The target is a putative pterin-4-alpha-carbinolamine dehydratase from Alteromonas mediterranea. Its binding site lies mostly along one helix, where small and hydrophobic residues sit between charged ends.

Target sequence: MATKLVESEIENKLEALNALITDDTPWERSGDSIKKTFTFKSFIRAFGWMSQMAIWAEKLKHHPEWFNVYNKVEVTLTTHDAGGLTELDFSLAEKMEKFK

The starting design is a 94-residue minibinder that meets this site with two helices: SITELIIAELERQIAEVLAKIFKHDNHILALEAEIDGLENSGDANSPATQGKIRAKQAKIDAHLDIVIDLFTELFGLMELLFKNWRRLDAERAQ

Predicted complex (target, then binder):
Amino acid sequence: MATKLVESEIENKLEALNALITDDTPWERSGDSIKKTFTFKSFIRAFGWMSQMAIWAEKLKHHPEWFNVYNKVEVTLTTHDAGGLTELDFSLAEKMEKFK
Amino acid sequence: SITELIIAELERQIAEVLAKIFKHDNHILALEAEIDGLENSGDANSPATQGKIRAKQAKIDAHLDIVIDLFTELFGLMELLFKNWRRLDAERAQ
């Protein structure tokens, strides 16, 4: 049961998350979501990464909204049951950055 | 527990399969760059250059055949991993 974060917690967690990035593309707040577009060297690399993230999503019992075209994956994270952002959104985002 | 040991081994095998997929993808990317260079050369239309392109494309196809098998293996391992996670959850709930 994930608890909806308050605005100050979201700001802190987003800043911490963006300190982890290794590309020049930060995660951005969009309403009740955080979003990032990932770009890979190839479709095989993008899909392999998505497959790896599917494993982490199932382990965390928290799944992304995402859209893939060729080497790009547009990711949106939110917790529908909480009506906003929770720690699970940031936990999954951290895995997404770690394994890129 | 025995289930935890199975999960750890499955996680290791999944990581190994992903590494193999990415290794073959690196070879494909290098071959694609070589083909691009040949296609933009001054003798791109020569029979010799076209022969080189076809040979490199055949190597790409061989790598893709391997990648197909590796993704099949990956998804089989993922299925087993998810089954064992459910088993572990059930064991811990007892």

All structures and binding outcomes here come from computation, and none has been measured in an experiment. Each mutant is built on, and compared with, the current lead, meaning the best design so far. Edits always refer to the binder.

## Mutant 1

Is F75N bad news for binding?

Prediction: No, it is neither good nor bad, and the starting design remains the current lead.

Binder F75, in helix 2, rests against target F47. Asparagine replaces that aromatic ring with a small polar amide. The mutant cannot be placed reliably on the target, so the tie is weak evidence that the ring is dispensable.

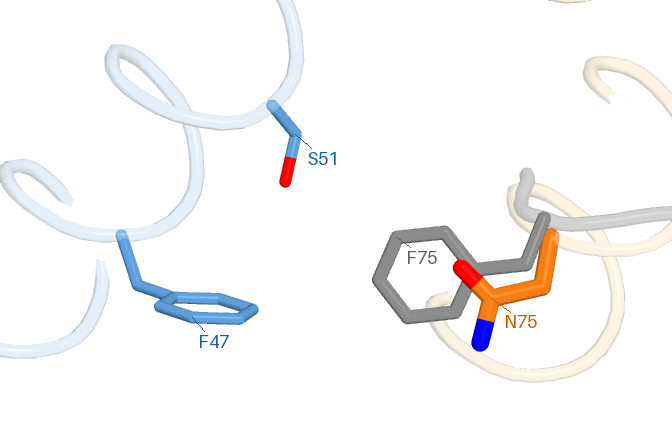
F75N beside target F47 and S51, with the old side chain in gray, the new one in orange and target residues in blue. These views use one predicted model apiece and draw its polar contacts as dashes; only those that persist from model to model count as bonds in the text.

## Mutant 2

Suppose I14V, A15E and F22Y are introduced. What happens to binding?

Prediction: Binding increases, and all three edits are carried forward.

All lie in helix 1. Binder V14 keeps the contact with target I55 using a smaller side chain. Binder E15 grazes target Q52 and F99, where alanine has no steady partner. Binder Y22 preserves the ring's packing against target R45 and G48 and adds a hydrogen bond to the backbone of target W49. Elsewhere, binder L81 now meets target I55. The tyrosine hydroxyl is a plausible contributor, but the edits are not tested separately.

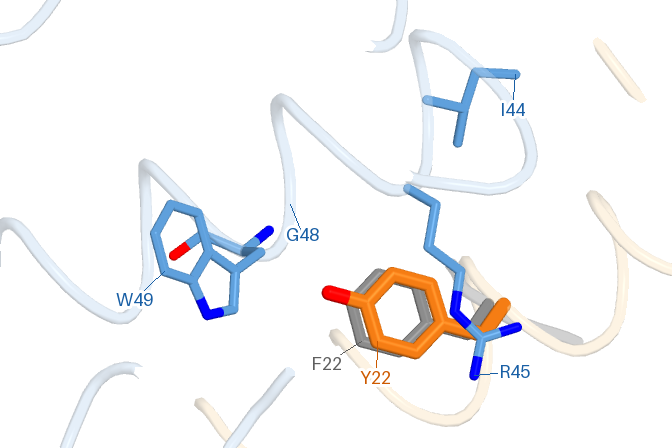
F22Y with target I44, R45, G48 and W49.

## Mutant 3

Good or bad for binding: R87K?

Prediction: Neither good nor bad, so the current lead keeps R87.

Neither arginine nor lysine at this helix 2 position makes lasting contact with the target. The edit also preserves the positive charge, so the interface probably sees little difference.

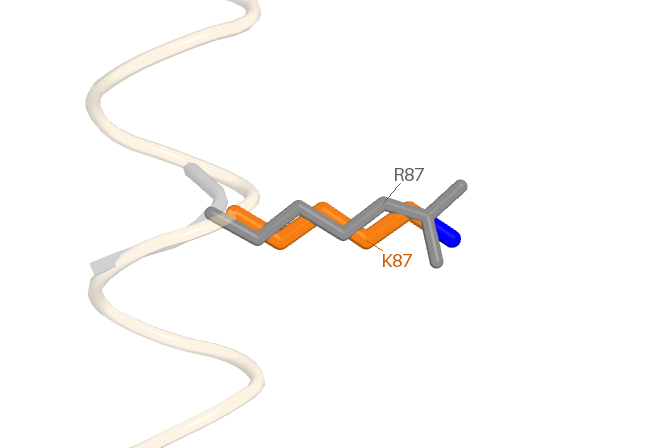
R87K, with no target residue near enough to be drawn.

## Mutant 4

Are E11F, D25W and N26D together bad news for binding?

Prediction: Yes, very bad news, and the edits are dropped.

In helix 1 of the current lead, binder E11 forms a salt bridge with target K59. Binder D25 hydrogen-bonds to target S42 and lies against target I44, while binder N26 brushes target R45. The mutant has no dependable pose. Replacing acidic contacts with bulky rings is a likely cause, though no single edit can be blamed.

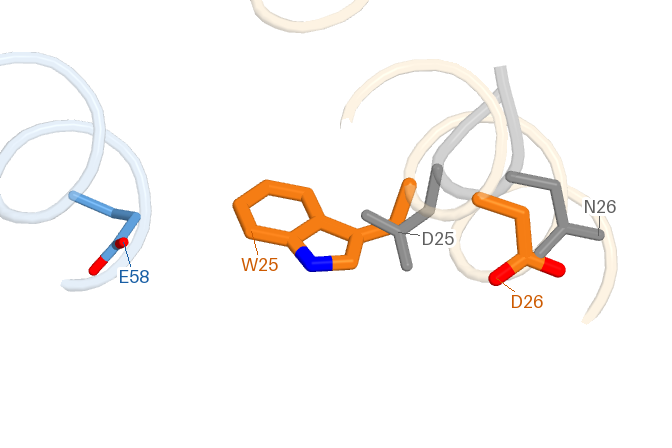
D25W and N26D with target E58, the old binder overlaid on the new pose.

## Mutant 5

What happens to binding if Q13L, I28V and R87I are introduced?

Prediction: Binding stays put, and so does the current lead.

Binder positions 13 and 87 have no steady partner before or after, and shortening binder I28 removes a faint touch on target I44. Binder E15 gains a hydrogen bond to target Q52, while binder D89 loses its salt bridge with target K61. These shifts may offset each other.

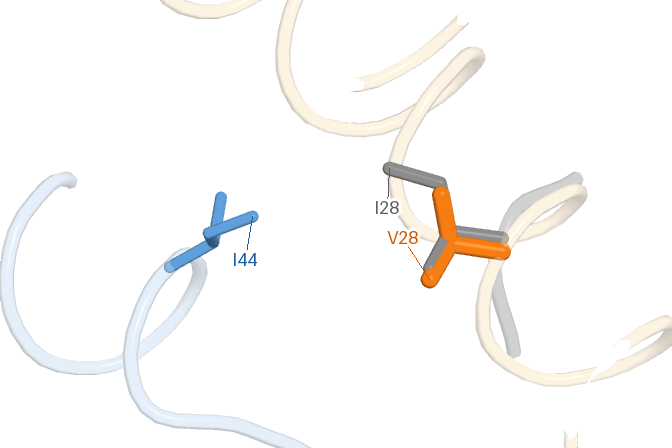
I28V near target I44.

## Mutant 6

Good or bad for binding: E15W?

Prediction: Bad, so E15 stays.

Binder E15 only skims target Q52 and F99. With tryptophan, the binder's placement becomes uncertain and its contacts cannot be read. The large indole may fit poorly at this edge of the site.

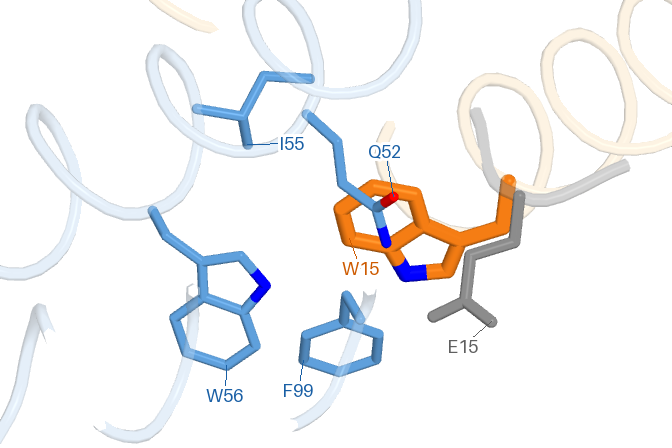
E15W with target Q52, I55, W56 and F99.

## Mutant 7

Would V67Y be bad news for binding?

Prediction: Yes, it is bad news, and the current lead keeps V67.

Binder V67, in helix 2, sits against target I44, a pairing of branched hydrophobic side chains. The tyrosine mutant yields no trustworthy pose, perhaps because a long ring with a polar tip needs more room than this spot offers.

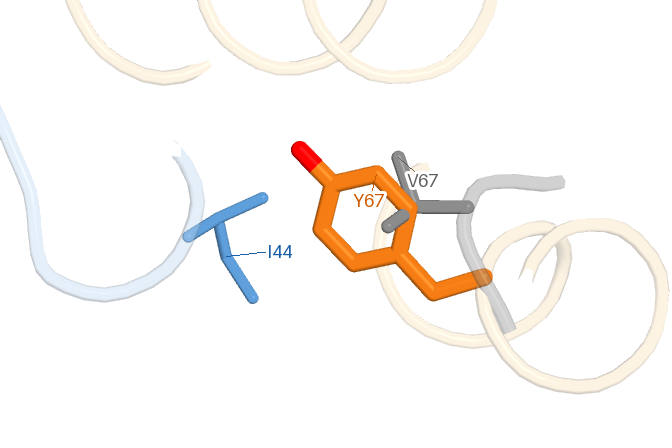
V67Y beside target I44.

## Mutant 8

Suppose H27K, A55R and D89E go in together. What happens to binding?

Prediction: Binding stays about the same, and none of the edits is kept.

Binder positions 27 and 55 make no steady target contact in either form. Binder E89 retains the salt bridge that aspartate makes with target K61, suggesting that this flexible lysine accepts an acid of either length.

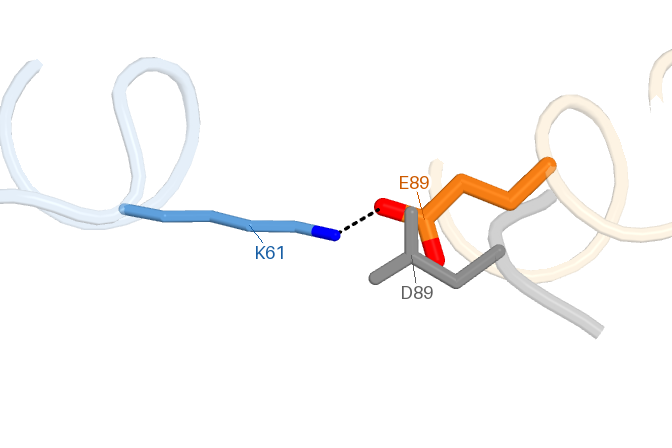
D89E beside target K61.

## Mutant 9

Good or bad for binding: V67I?

Prediction: Slightly bad, so valine remains.

Binder V67 packs against target I44, whereas isoleucine only grazes it despite its extra carbon. A larger hydrophobic side chain does not necessarily make a closer fit.

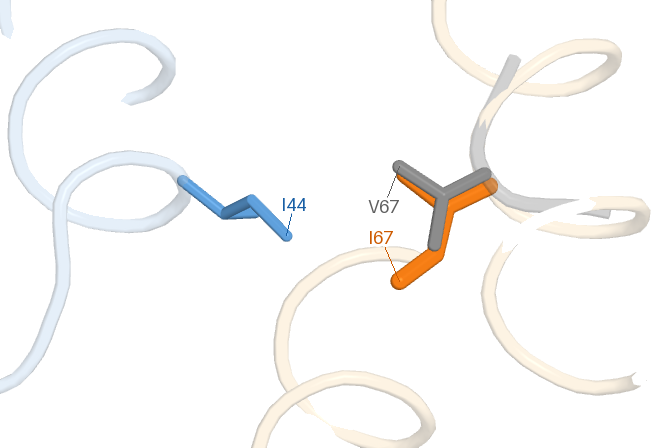
V67I beside target I44.

## Mutant 10

Is W85F bad news for binding?

Prediction: No, it is very good news, and this mutant becomes the current lead.

Before the edit, binder W85 in helix 2 leans on target K59 alone. Phenylalanine reaches target I55, E58 and K59. The smaller ring probably settles more snugly against the isoleucine and the carbon stems of the charged side chains. Because this edit comes alone, the large predicted gain belongs to it.

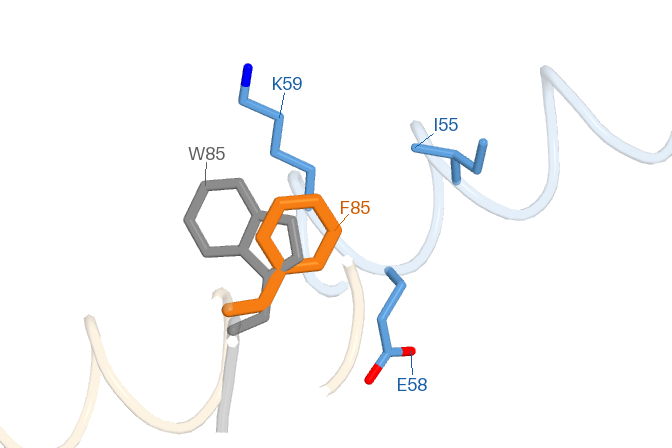
W85F with target I55, E58 and K59.

## Mutant 11

What happens to binding with E9R, V14I and I28V?

Prediction: Binding decreases sharply, and the mutant is set aside.

Binder position 9 has no stable contact either way, and binder V28 gives up a marginal touch on target I44. Binder I14 still meets target I55, but binder F85 no longer does. The larger residue at 14 may hinder the ring's approach, although the charge reversal at 9 and the edit at 28 cannot be excluded.

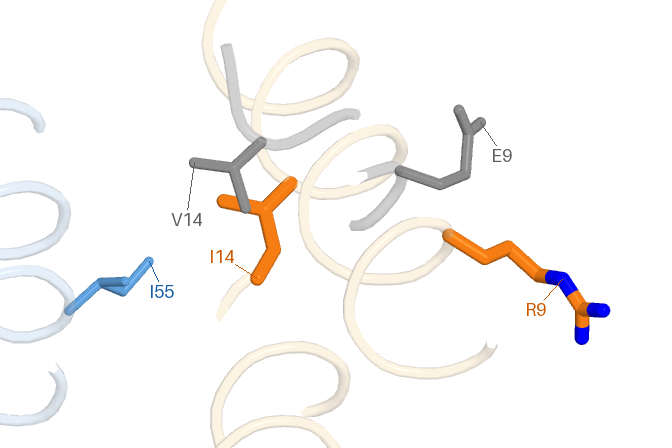
V14I and E9R with target I55.

## Mutant 12

Good or bad for binding: L29W, F71L and F85K?

Prediction: Very bad, so the current lead stands.

Before the edits, binder L29 contacts target K41, binder F71 covers target F47 and G48, and binder F85 nestles against target I55, E58 and K59. Afterward, no reliable pose emerges. Added bulk at 29, a lost ring at 71 and a positive charge near target K59 could each contribute.

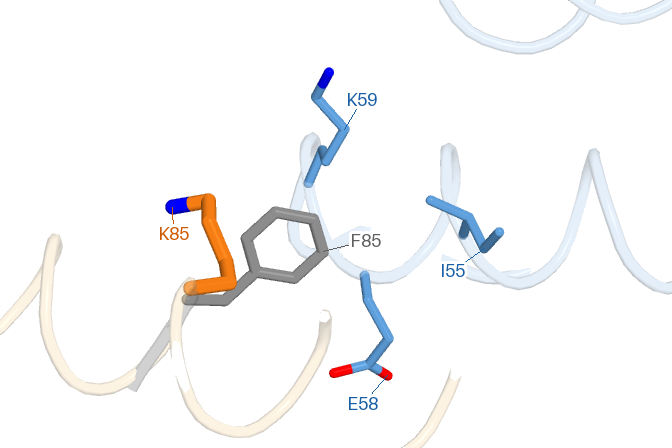
F85K with target I55, E58 and K59.

## Mutant 13

With binder F85 now in place, is V67I bad news for binding?

Prediction: No, neither good nor bad, and the edit is not adopted.

In this background, both valine and isoleucine touch target I44 only lightly. Binder L29 picks up a contact with target S42, without a clear benefit. Isoleucine thus offers no predicted advantage in either background.

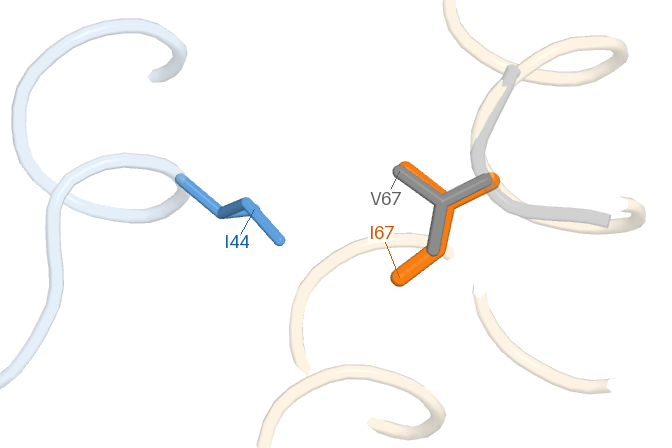
V67I with target I44.

## Mutant 14

Suppose E15A, L18F and F85W are introduced. What happens to binding?

Prediction: Binding decreases greatly, and the edits are discarded.

Binder A15 loses the light contacts with target Q52 and F99. Binder F18 keeps leucine's partners, target G48 and Q52, and extends to target S51 and I55. Binder W85 touches the same residues as phenylalanine. Binder Y22 also gains packing and a hydrogen bond with target Q52, and binder D25 meets target R45.

However, binder V14 and L81 lose target I55, and binder M78 loses target S51. The larger rings may wedge these neighbours away, at a cost that outweighs the new contacts.

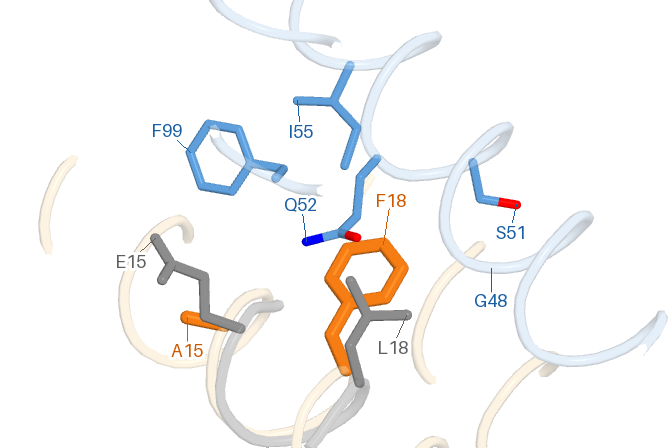
L18F and E15A with target G48, S51, Q52, I55 and F99.

## Mutant 15

Good or bad for binding: V14I with L64N?

Prediction: Bad, and neither edit is carried forward.

Binder position 14 stays against target I55, and binder position 64 still skims target I44. Binder Y22 gains a hydrogen bond to the backbone of target G48, but binder F71 loses its packing there, and binder F85 loses target I55. That last loss echoes mutant 11 and casts suspicion on I14, though asparagine, a poor helix former, may also unsettle helix 2.

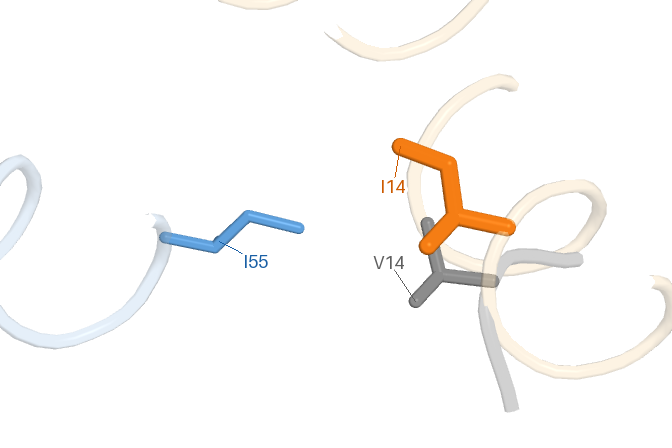
V14I beside target I55.

## Mutant 16

Are N26D and T72I bad news for binding?

Prediction: No, they are good news, and both join the current lead.

Binder N26 only brushes target R45, whereas the similarly sized but negatively charged D26 forms a salt bridge with it. Binder position 72 has no steady target contact as either residue. The salt bridge is the likelier explanation, though the edits are not separated. N26D also appears in mutant 4, a reminder that a poor combined result does not condemn every edit in it.

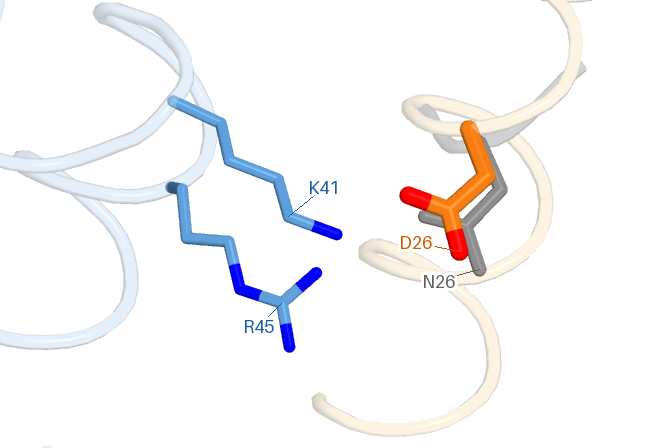
N26D with target K41 and R45.

## Mutant 17

What happens to binding if V14I, L18F and F85W are introduced?

Prediction: Binding decreases steeply, and the current lead is unchanged.

Binder I14 and W85 keep their predecessors' partners, while binder F18 again spreads onto target S51 and I55. Binder Y22 adds hydrogen bonds to target Q52 and the backbone of target G48, and also packs against that glutamine. Yet binder M78 loses target S51, and binder L81 loses target I55. Mutant 14 shares those losses as well as L18F and F85W, which suggests that this pair of edits crowds helix 2 away.

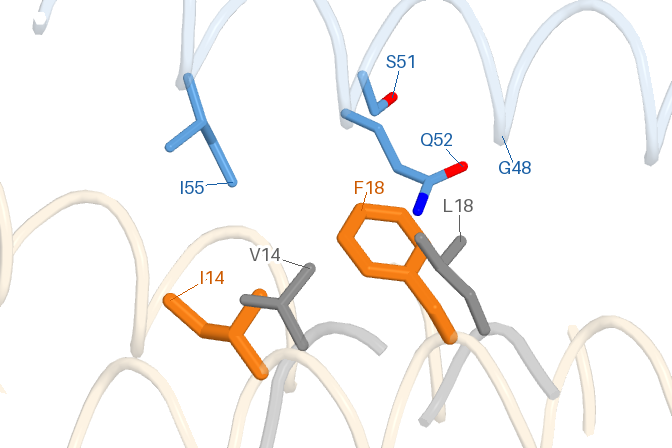
L18F and V14I with target G48, S51, Q52 and I55.

## The best design

Mutant 16 is the best overall, carrying I14V, A15E, F22Y, N26D, T72I and W85F. Its interface is modelled with confidence, and its predicted binding is far better than that of the starting design.

Final sequence: SITELIIAELERQVEEVLAKIYKHDDHILALEAEIDGLENSGDANSPATQGKIRAKQAKIDAHLDIVIDLFIELFGLMELLFKNFRRLDAERAQ

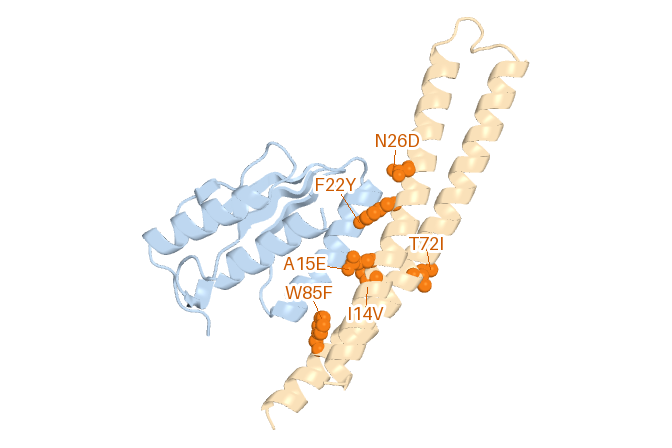
The final complex, with the target in pale blue, the binder in pale orange and side chains that differ from the start as orange spheres.

## What this target wants

The predictions favor closely fitted hydrophobic side chains around target I55, supplied by binder V14, M78, L81, F82 and F85, with binder L18 alongside on target G48 and Q52. Phenylalanine over tryptophan at binder position 85 is the clearest preference. Support for valine at 14 and leucine at 18 comes only from combined edits.

Around target F47 and G48, the best design uses aromatic rings at binder positions 22, 71 and 75, with tyrosine at 22 also hydrogen-bonding to the target backbone. The need for the ring at 75 is uncertain. A compact valine at binder position 67 suffices against target I44.

At the ends of the site, the predictions favor acids facing basic or polar partners: binder E11 with target K59, binder D25 with target S42, binder D26 with target R45, and either aspartate or glutamate at binder position 89 with target K61.

The main thing to avoid is excess bulk. Tryptophan at binder position 15 and tyrosine at 67 each lower predicted binding. Combinations that enlarge the residues around target I55, replace the acids at binder positions 11 and 25 with rings, or remove the rings at 71 and 85 also fare poorly. An added contact appears most useful when it leaves the neighbouring packing intact.